# Fitting a nanobody to a viral cathepsin

The site on the viral cathepsin of Spodoptera exigua nuclear polyhedrosis virus poses a mixed chemical problem. Greasy side chains lie among acidic groups and glycine-rich loops, so a binder must cover nonpolar surface without stranding polar atoms away from water.

The target sequence: PVSFDWRSMNKITSVKDQGMCGACWRFASLGALESQYAIKYDRLIDLSEQQLVDCDFVDMGCDGGLIHTAYEQIMKMGGVEQEFDYSYKAERQPCALKPHKFATGVRNCYRYVILNEERLEDLLRYVGPIAIAVDAVDLTDYYGGIVSFCENNGLNHAVLLVGYGVENNVPYWIIKNSWGSDYGEDGYVRVRRGVNSCGMINELASSAQVV

The starting nanobody: EVQLVESGGGLVQPGGSLRLSCAASGRSIRRFNMAWYRQAPGKGRELVAGINWYGVTKYADSVKGRFTISRDNAKNTLYLQMNSLRPEDTAVYYCAAVEPSLYRGSSLREENIDYWGQGTLVTVSS

In silico complex, binder last:
């Protein structure tokens, strides 16, 4: 298809705000898992990034982490709580895990080598929303429209790929960010598709199979 | 490589104001989490204020409402506006930077800092 958008199928949870905490990898990884939950169970739930900040001891809490290790840690913990039950504080706190409150979990974790963006289109449609790594420095001043130029000078951010389209013959990707709903287009950014914007295919992409 | 040079320190009366500047060279500060630290005589270095690469700020409780961190990416300069100064604000103030990465500690904790300035002395005396 010329365009595709998981938001139009009600499979994307609301935009979140990570604040000062460098927890983008948890927002990206849990965003993909939330979408897998919605695809499987036709229900949107918000999962707890704070649980990962506090209880994922192989990643660095508010100092960063990897998307796929987040899924591996959820598997090790036995599940993940909802945001309501373990709310976001934007700083690391002692782990307060409550296994009887787990809303879902991760059955399998998948990583993908992205050879080209046509393959990424297929992957997005077949698998669901996908967590990716980008250099987002050029995205900090974004207010709307399609970002024409976004270089990779060092991958520093993780985001959720949710769709793609074409506007005035310019192909674009639709990306869910975690800088609040006032950022960009209701919390989303559109980047030019086909030119490896922001280095989006330079690192392995990740997804998970929800329990 | 990044070099950080602070300026604007000096002697000021209690209740007065100062604006510190940190001129960066080598690379653009738009890519960095930036902070002001201070060290009073006989004390450890403490975080005063931080601003991350996408613009979110944080302040020590002791300076909230009185100090404002900001940066000008075009001038490659970090600022600290210090109002309502008190004798306990007397310290050497340091500019600090860390480059964010998914693969390493990137918060403004002292042990993560990649680059430090040489410091500028602020004295608040009655």
């Amino acid at each position: 298809p010329v365009s595709f958008d998981w938001r139009s199928m009600n499979k994307i949870t609301s935009v979140k705000d990570q604040g000062m905490c460098g927890a983008c990898w948890r927002f990206a990884s849990l965003g993909a898992l939330e979408s897998q939950y919605a695809i499987k169970y036709d229900r949107l739930i918000d999962l707890s990034e704070q649980q990962l900040v506090d209880c994922d001891f192989v990643d660095m809490g508010c100092d960063g982490g990897l998307i796929h290790t987040a899924y591996e840690q959820i598997m090790k913990m036995g599940g993940v709580e909802q945001e309501f039950d373990y709310s976001y504080k934007a700083e690391r706190q002692p782990c307060a895990l409550k296994p009887h409150k787990f809303a879902t979990g991760v059955r399998n974790c998948y990583r993908y080598v992205i050879l080209n963006e046509e393959r990424l289109e297929d992957l997005l449609r077949y698998v669901g929303p996908i967590a990716i790594a980008v250099d987002a420095v050029d995205l900090t001043d974004y207010y709307g429209g399609i970002v024409s130029f976004c270089e990779n000078n060092g991958l520093n951010h993780a985001v959720l790929l949710v769709g793609y389209g074409v506007e005035n013959n310019v192909p674009y990707w639709i990306i869910k960010n975690s800088w609040g709903s006032d950022y960009g287009e209701d919390g989303y950014v559109r980047v030019r598709r086909g030119v490896n914007s922001c280095g989006m295919i330079n690192e392995l992409a990740s997804s998970a199979q929800v329990v | 490589e990044v070099q950080l040079v602070e300026s604007g320190g000096g002697l000021v009366q209690p209740g007065g104001s100062l604006r510190l500047s940190c001129a960066a060279s080598g690379r653009s500060i738009r890519r960095f989490n930036m902070a002001w630290y201070r060290q009073a005589p006989g004390k450890g270095r403490e975080l005063v204020a931080g601003i991350n690469w996408y613009g979110v700020t944080k302040y020590a409780d002791s300076v909230k409402g009185r100090f404002t961190i900001s940066r000008d990416n075009a001038k490659n300069t970090l600022y600290l506006q210090m109002n309502s100064l008190r004798p306990e604000d007397t310290a050497v103030y340091y500019c600090a930077a860390v480059e964010p990465s998914l693969y390493r500690g990137s918060s403004l904790r002292e042990e993560n800092i990649d680059y430090w300035g040489q410091g500028t002395l602020v004295t608040v005396s009655s």

All structures and binding effects here come from computation rather than experiment. Numbering is sequential along each chain, not an antibody scheme, and CDR1 to CDR3 are the nanobody's binding loops. Each mutant is compared with the parent sequence, the best design so far, and only improvements carry forward.

## P100A, L102I and G105P

Do these CDR3 substitutions weaken or strengthen binding? Neither; predicted binding is steady. Ala100, like proline, only grazes target Asn156. Ile102 trades target Ala133 for Trp25 and Leu155, and Pro105 meets target Met60. Binder Arg31 loses hydrogen bonds, so gains and losses may cancel.

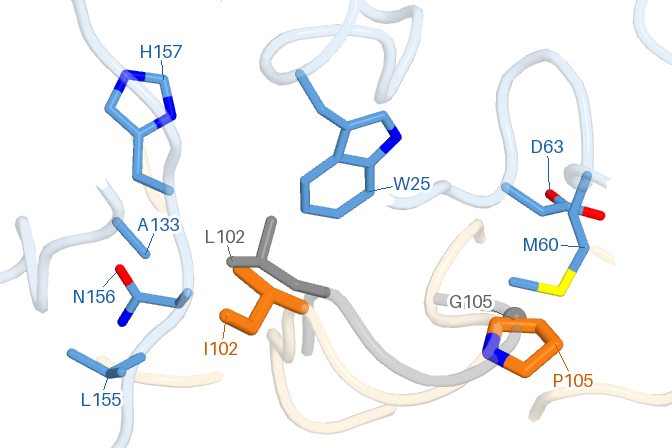
L102I and G105P near target Trp25, Met60 and Leu155, with old side chains gray, new ones orange and target residues blue. Each close-up shows one of several predicted models, with close polar atoms joined by dashes; some don't hold up in repeat predictions, and the text doesn't count them.

## W53F

With W53F, is binding tightened or loosened? Tightened, by the look of the prediction. In CDR2, phenylalanine keeps tryptophan's contacts with target Ala136, Val137, Thr140 and Trp179 but gives up Asn156 and His157. The smaller ring may fit this largely nonpolar patch more comfortably. W53F carries forward.

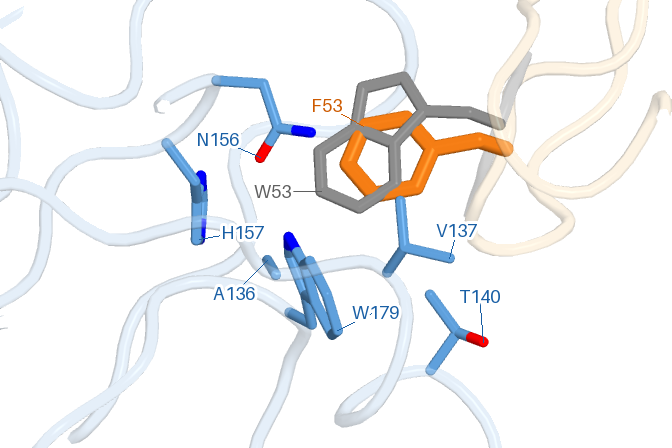
W53F beside target Ala136, Val137, Thr140 and Trp179.

## V56P, Y103F and R104G

Good or bad for binding: V56P, Y103F and R104G? Good, in the model, and all three join the parent sequence. Pro56 rests against target Gly19 and Met20 as valine did, perhaps stiffening CDR2. Phe103 still meets target Leu66 but loses tyrosine's hydrogen bond to Glu203, while Gly104 sheds a little-used arginine. No single substitution can take the credit.

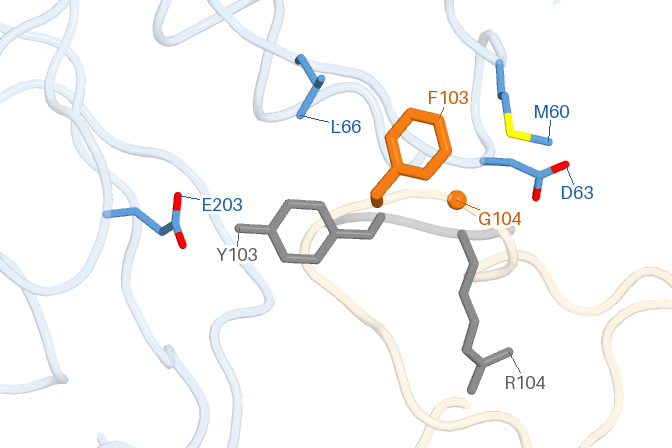
Y103F and R104G near target Asp63, Leu66 and Glu203.

## N52L, P100V and L102Y

Is this trio positive, negative or null for predicted affinity? Null, most likely. Leu52 stays against target Met20 without asparagine's hydrogen bond, and Val100 replaces proline against target Asn156. Tyr102 hydrogen-bonds to target Glu203 but gives up Ala133 and a backbone bond to Leu155, apparently an even exchange.

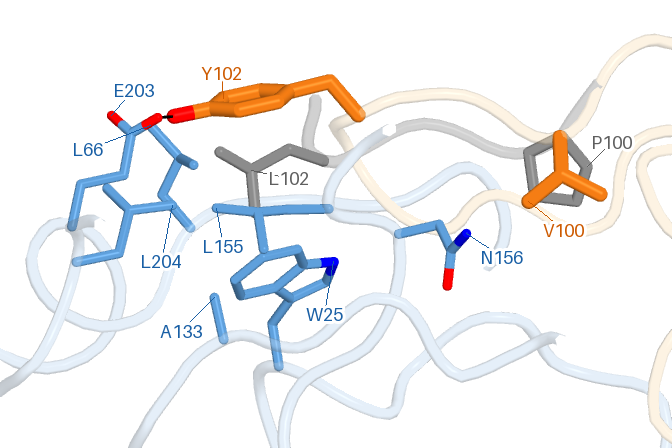
L102Y and P100V near target Leu155, Asn156 and Glu203.

## F53W, P56A and L102I

Is this mutant a tighter or looser binder than the parent sequence? Far looser, as computed. Trp53 regains target Asn156 and His157, Ala56 loses target Gly19, and Ile102 leaves target Ala133 for neighbors including Trp25. Undoing the favorable W53F probably contributes, and removing the proline may too.

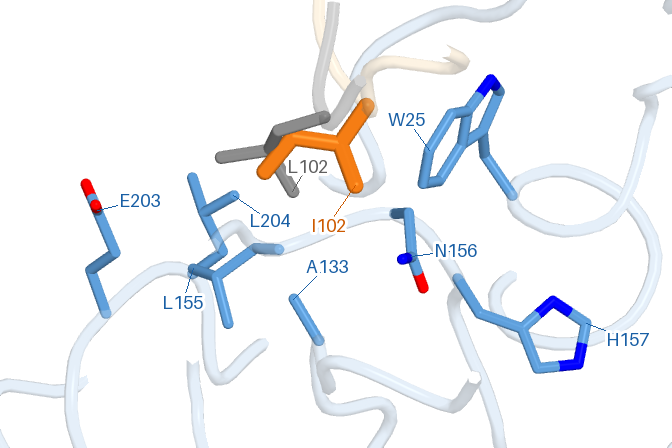
L102I among target Trp25, Ala133, Leu155 and His157.

## N52L, P100V and G105P

How would these substitutions change the interaction? They would strengthen it slightly, the model suggests, and they carry forward. Leu52 offers target Met20 a nonpolar partner at the cost of a hydrogen bond, and Val100 keeps contact with target Asn156. Pro105 only skims the target's Asp63 loop but may restrain CDR3 better than glycine. Binder Arg31 also gains a salt bridge to target Glu151.

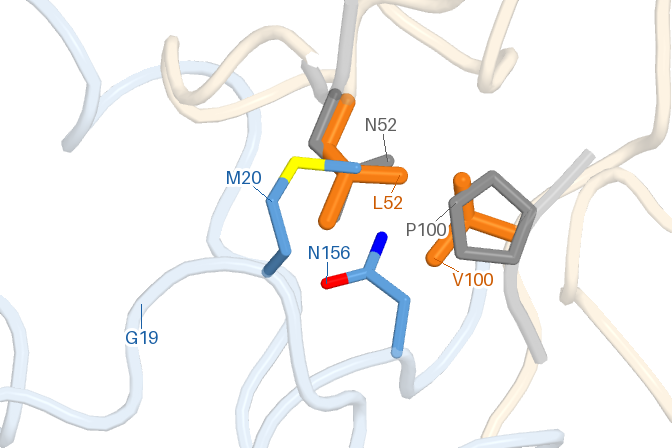
N52L and P100V with target Gly19, Met20 and Asn156.

## I29L, P56I and P105G

Do I29L, P56I and P105G weaken or strengthen binding? They weaken it greatly in the prediction. Binder position 29 has no lasting target contact either way. Ile56 keeps target Met20 but loses Gly19, while Gly105 gains a backbone hydrogen bond with target Asp63. Losing both prolines may leave the loops too flexible.

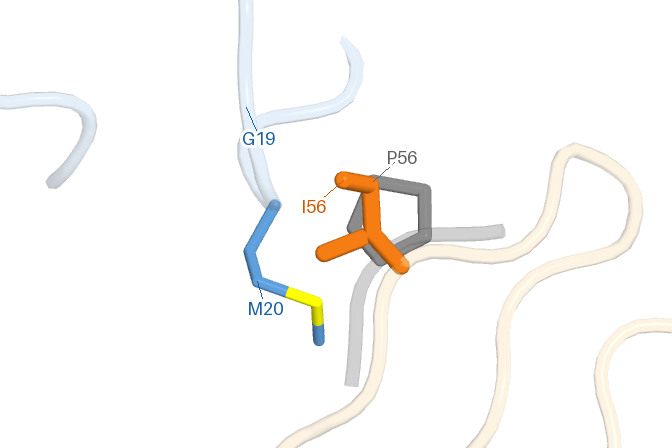
P56I beside target Gly19 and Met20.

## G104A, S107Y and N112H

With these CDR3 changes, is binding tightened or loosened? Loosened, going by the model. Ala104 loses glycine's backbone hydrogen bond to target Gly65, and Tyr107 loses serine's to target Asp63. His112 drops an already faint contact. Larger side chains may keep this stretch from lying close to the target's backbone.

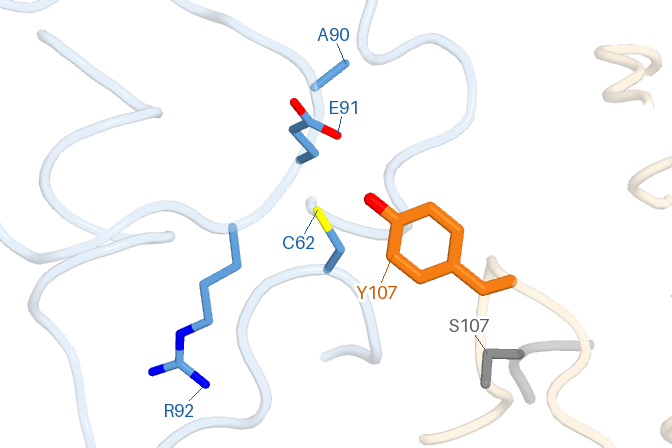
S107Y near target Cys62, Ala90, Glu91 and Arg92, with the old binder laid onto the new pose.

## F103I

Is F103I good or bad for binding? Slightly bad, by prediction. Phenylalanine lies against target Leu155 and Leu204, whereas isoleucine meets Leu66. Neighboring binder Leu102 also loses its hold on target Ala133 and Leu155, suggesting that a flat ring seats this loop a little better.

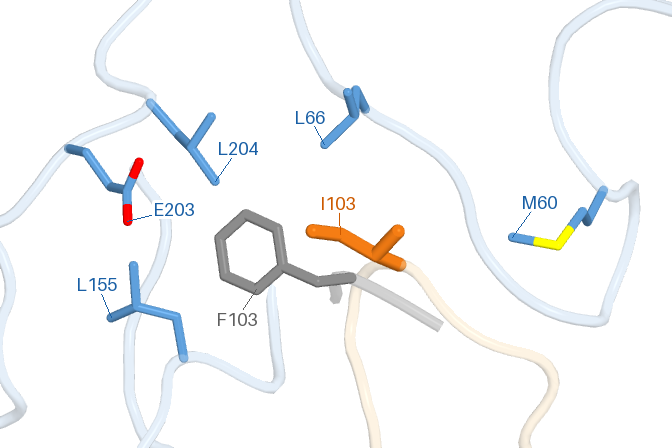
F103I among target Leu66, Leu155 and Leu204.

## T57M

Does T57M rate as positive, negative or null for computed affinity? Most likely null. Threonine and methionine both merely brush target Met20, so this CDR2 side chain seems peripheral.

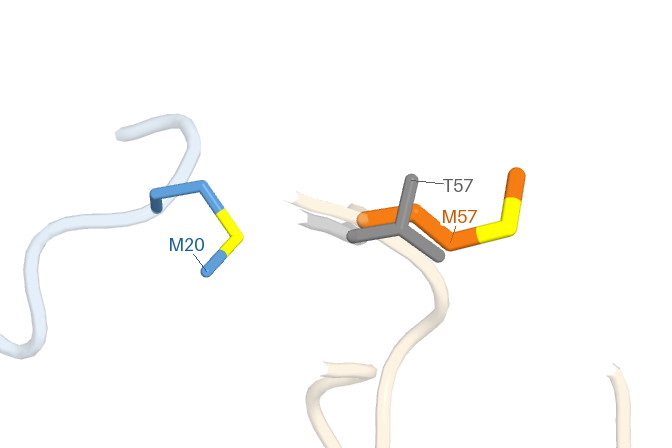
T57M beside target Met20.

## Y54H

Does the Y54H mutant bind more tightly or more loosely? Neither; its predicted affinity about matches the parent sequence. Tyrosine hydrogen-bonds to target Gln18 and the Gly19 backbone. Histidine bonds to target Trp179 instead and touches Thr140, so one polar ring apparently stands in for another.

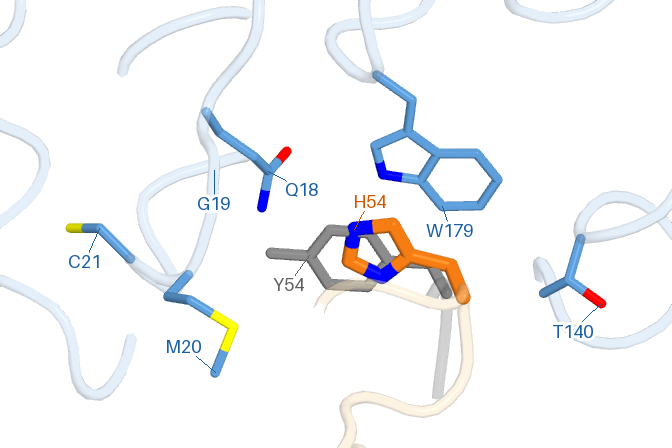
Y54H near target Gln18, Gly19, Thr140 and Trp179.

## R31L, Y54V and P56Q

What would R31L, Y54V and P56Q do to the interaction? They are predicted to weaken it severely. They remove the arginine that pairs with target Asp135 and Glu151, the ring against target Gln18 and Trp179, and the proline over target Gly19. The mutant cannot be placed reliably, so its new contacts are unknown.

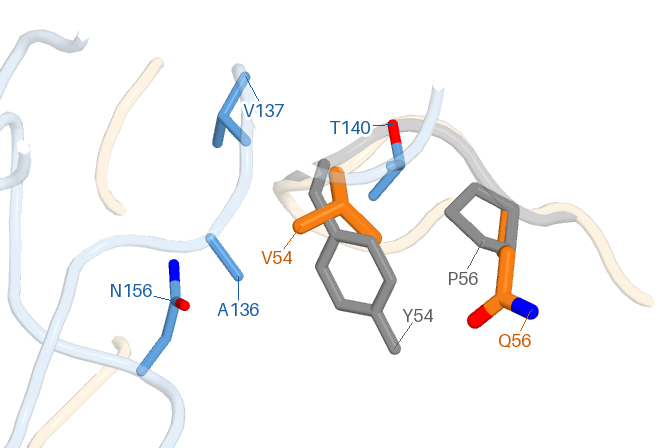
Y54V and P56Q near target Ala136, Val137 and Thr140, with the old binder laid onto the new pose.

## R30F, P56Y and T57F

Do these aromatic substitutions weaken or strengthen binding? They sharply weaken modelled binding. Phe30 forfeits arginine's salt bridge to target Asp138. Tyr56 leaves target Met20 and hydrogen-bonds to Asp17 and the Trp179 backbone, while Phe57 stays marginal. The new bonds seemingly cannot repay the lost charge and proline.

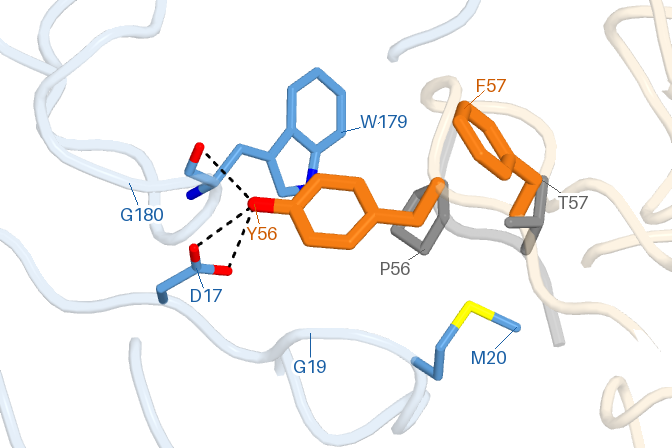
P56Y and T57F near target Asp17, Met20 and Trp179.

## L102S

Does L102S leave binding tightened or loosened? Loosened, the prediction indicates. Leucine nestles among target Ala133, Leu155, Asn156 and His157. Serine keeps Leu155 and adds hydrogen bonds to the target's backbone, but loses the rest of that packing. Nonpolar bulk appears more valuable here than extra polar bonds.

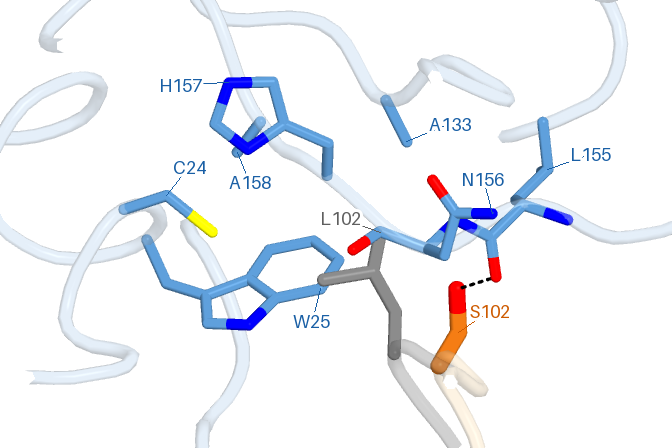
L102S among target Trp25, Ala133, Leu155 and Asn156.

## R109Y

Good or bad for binding: R109Y? Neither, as modelled. Arginine's salt bridge to target Asp63 gives way to a glancing contact. That bridge may be worth little, or a new one between binder Arg30 and target Glu151 may compensate.

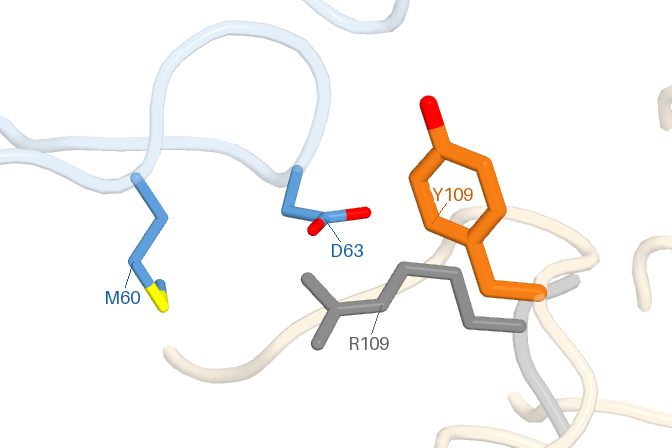
R109Y near target Met60 and Asp63.

## Y54F, K58M and L102F

Are these changes positive, negative or null for predicted affinity? Negative, most likely. Phe54 lacks the hydroxyl for bonding to target Gln18 and Gly19, while Met58 touches target Met20 as lysine did. Phe102 reaches further, to target Leu66, Ile67 and Ala158, but binder Phe103 loses target Leu155 and Leu204. Lost hydrogen bonds or crowding could be responsible.

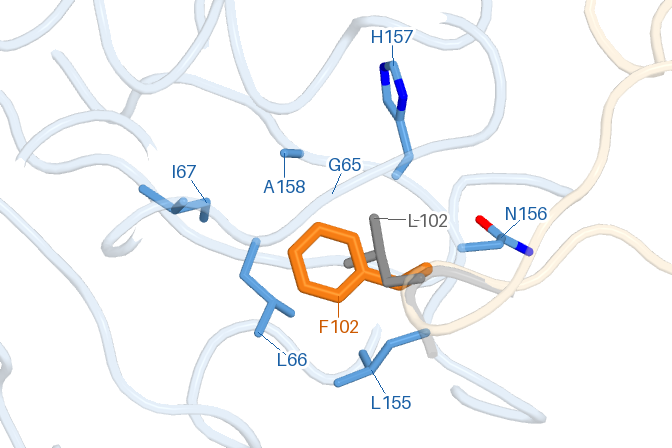
L102F among target Leu66, Ile67, Leu155 and Ala158.

## P56S

Relative to the parent sequence, is P56S tighter or looser? Looser, in the computation. Serine keeps proline's contacts with target Gly19 and Met20 and even adds a hydrogen bond, so local contacts do not explain the loss. Proline's rigidity may be what matters.

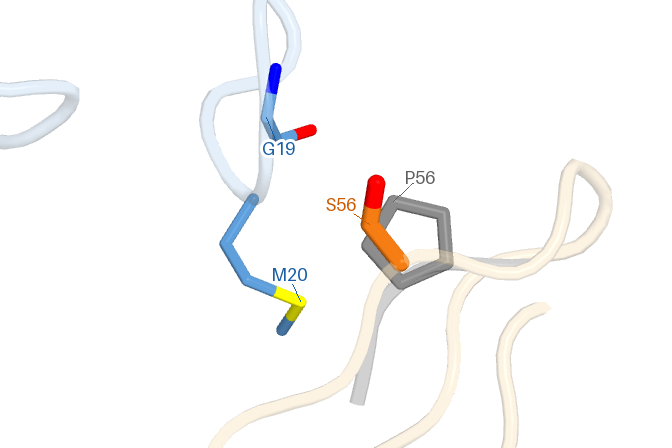
P56S beside target Gly19 and Met20.

## What this target wants

The best design carries N52L, W53F, V56P, P100V, Y103F, R104G and G105P. It is predicted to bind far better than the starting nanobody, with a confidently modelled interface.

Its sequence: EVQLVESGGGLVQPGGSLRLSCAASGRSIRRFNMAWYRQAPGKGRELVAGILFYGPTKYADSVKGRFTISRDNAKNTLYLQMNSLRPEDTAVYYCAAVEVSLFGPSSLREENIDYWGQGTLVTVSS

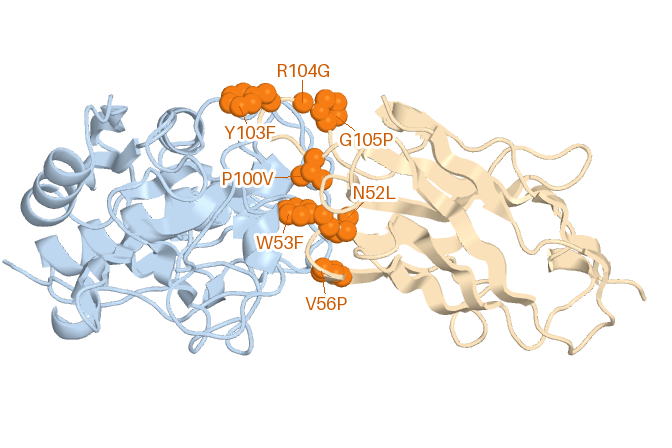
The final complex, with the target pale blue, the binder pale orange and side chains changed from the start as orange spheres.

In CDR2, the predictions favor phenylalanine over tryptophan at 53, against target Ala136, Thr140 and Trp179. They also favor a hydrogen-bonding ring at 54 and proline at 56, over target Gly19 and Met20. Every mutant replacing that proline fares worse, though only P56S isolates it.

In CDR3, they favor a medium nonpolar side chain at 102 and a ring at 103, both against target Leu155. Grouped substitutions more tentatively support small residues at 104 and 107, proline at 105, and CDR1 arginines at 30 and 31 facing the target's acids. Binder positions 57 and 109 look more tolerant.

The changes to avoid are shrinking Leu102 to serine, adding bulk where the backbones meet, and trading loop shape or nonpolar packing for an extra hydrogen bond.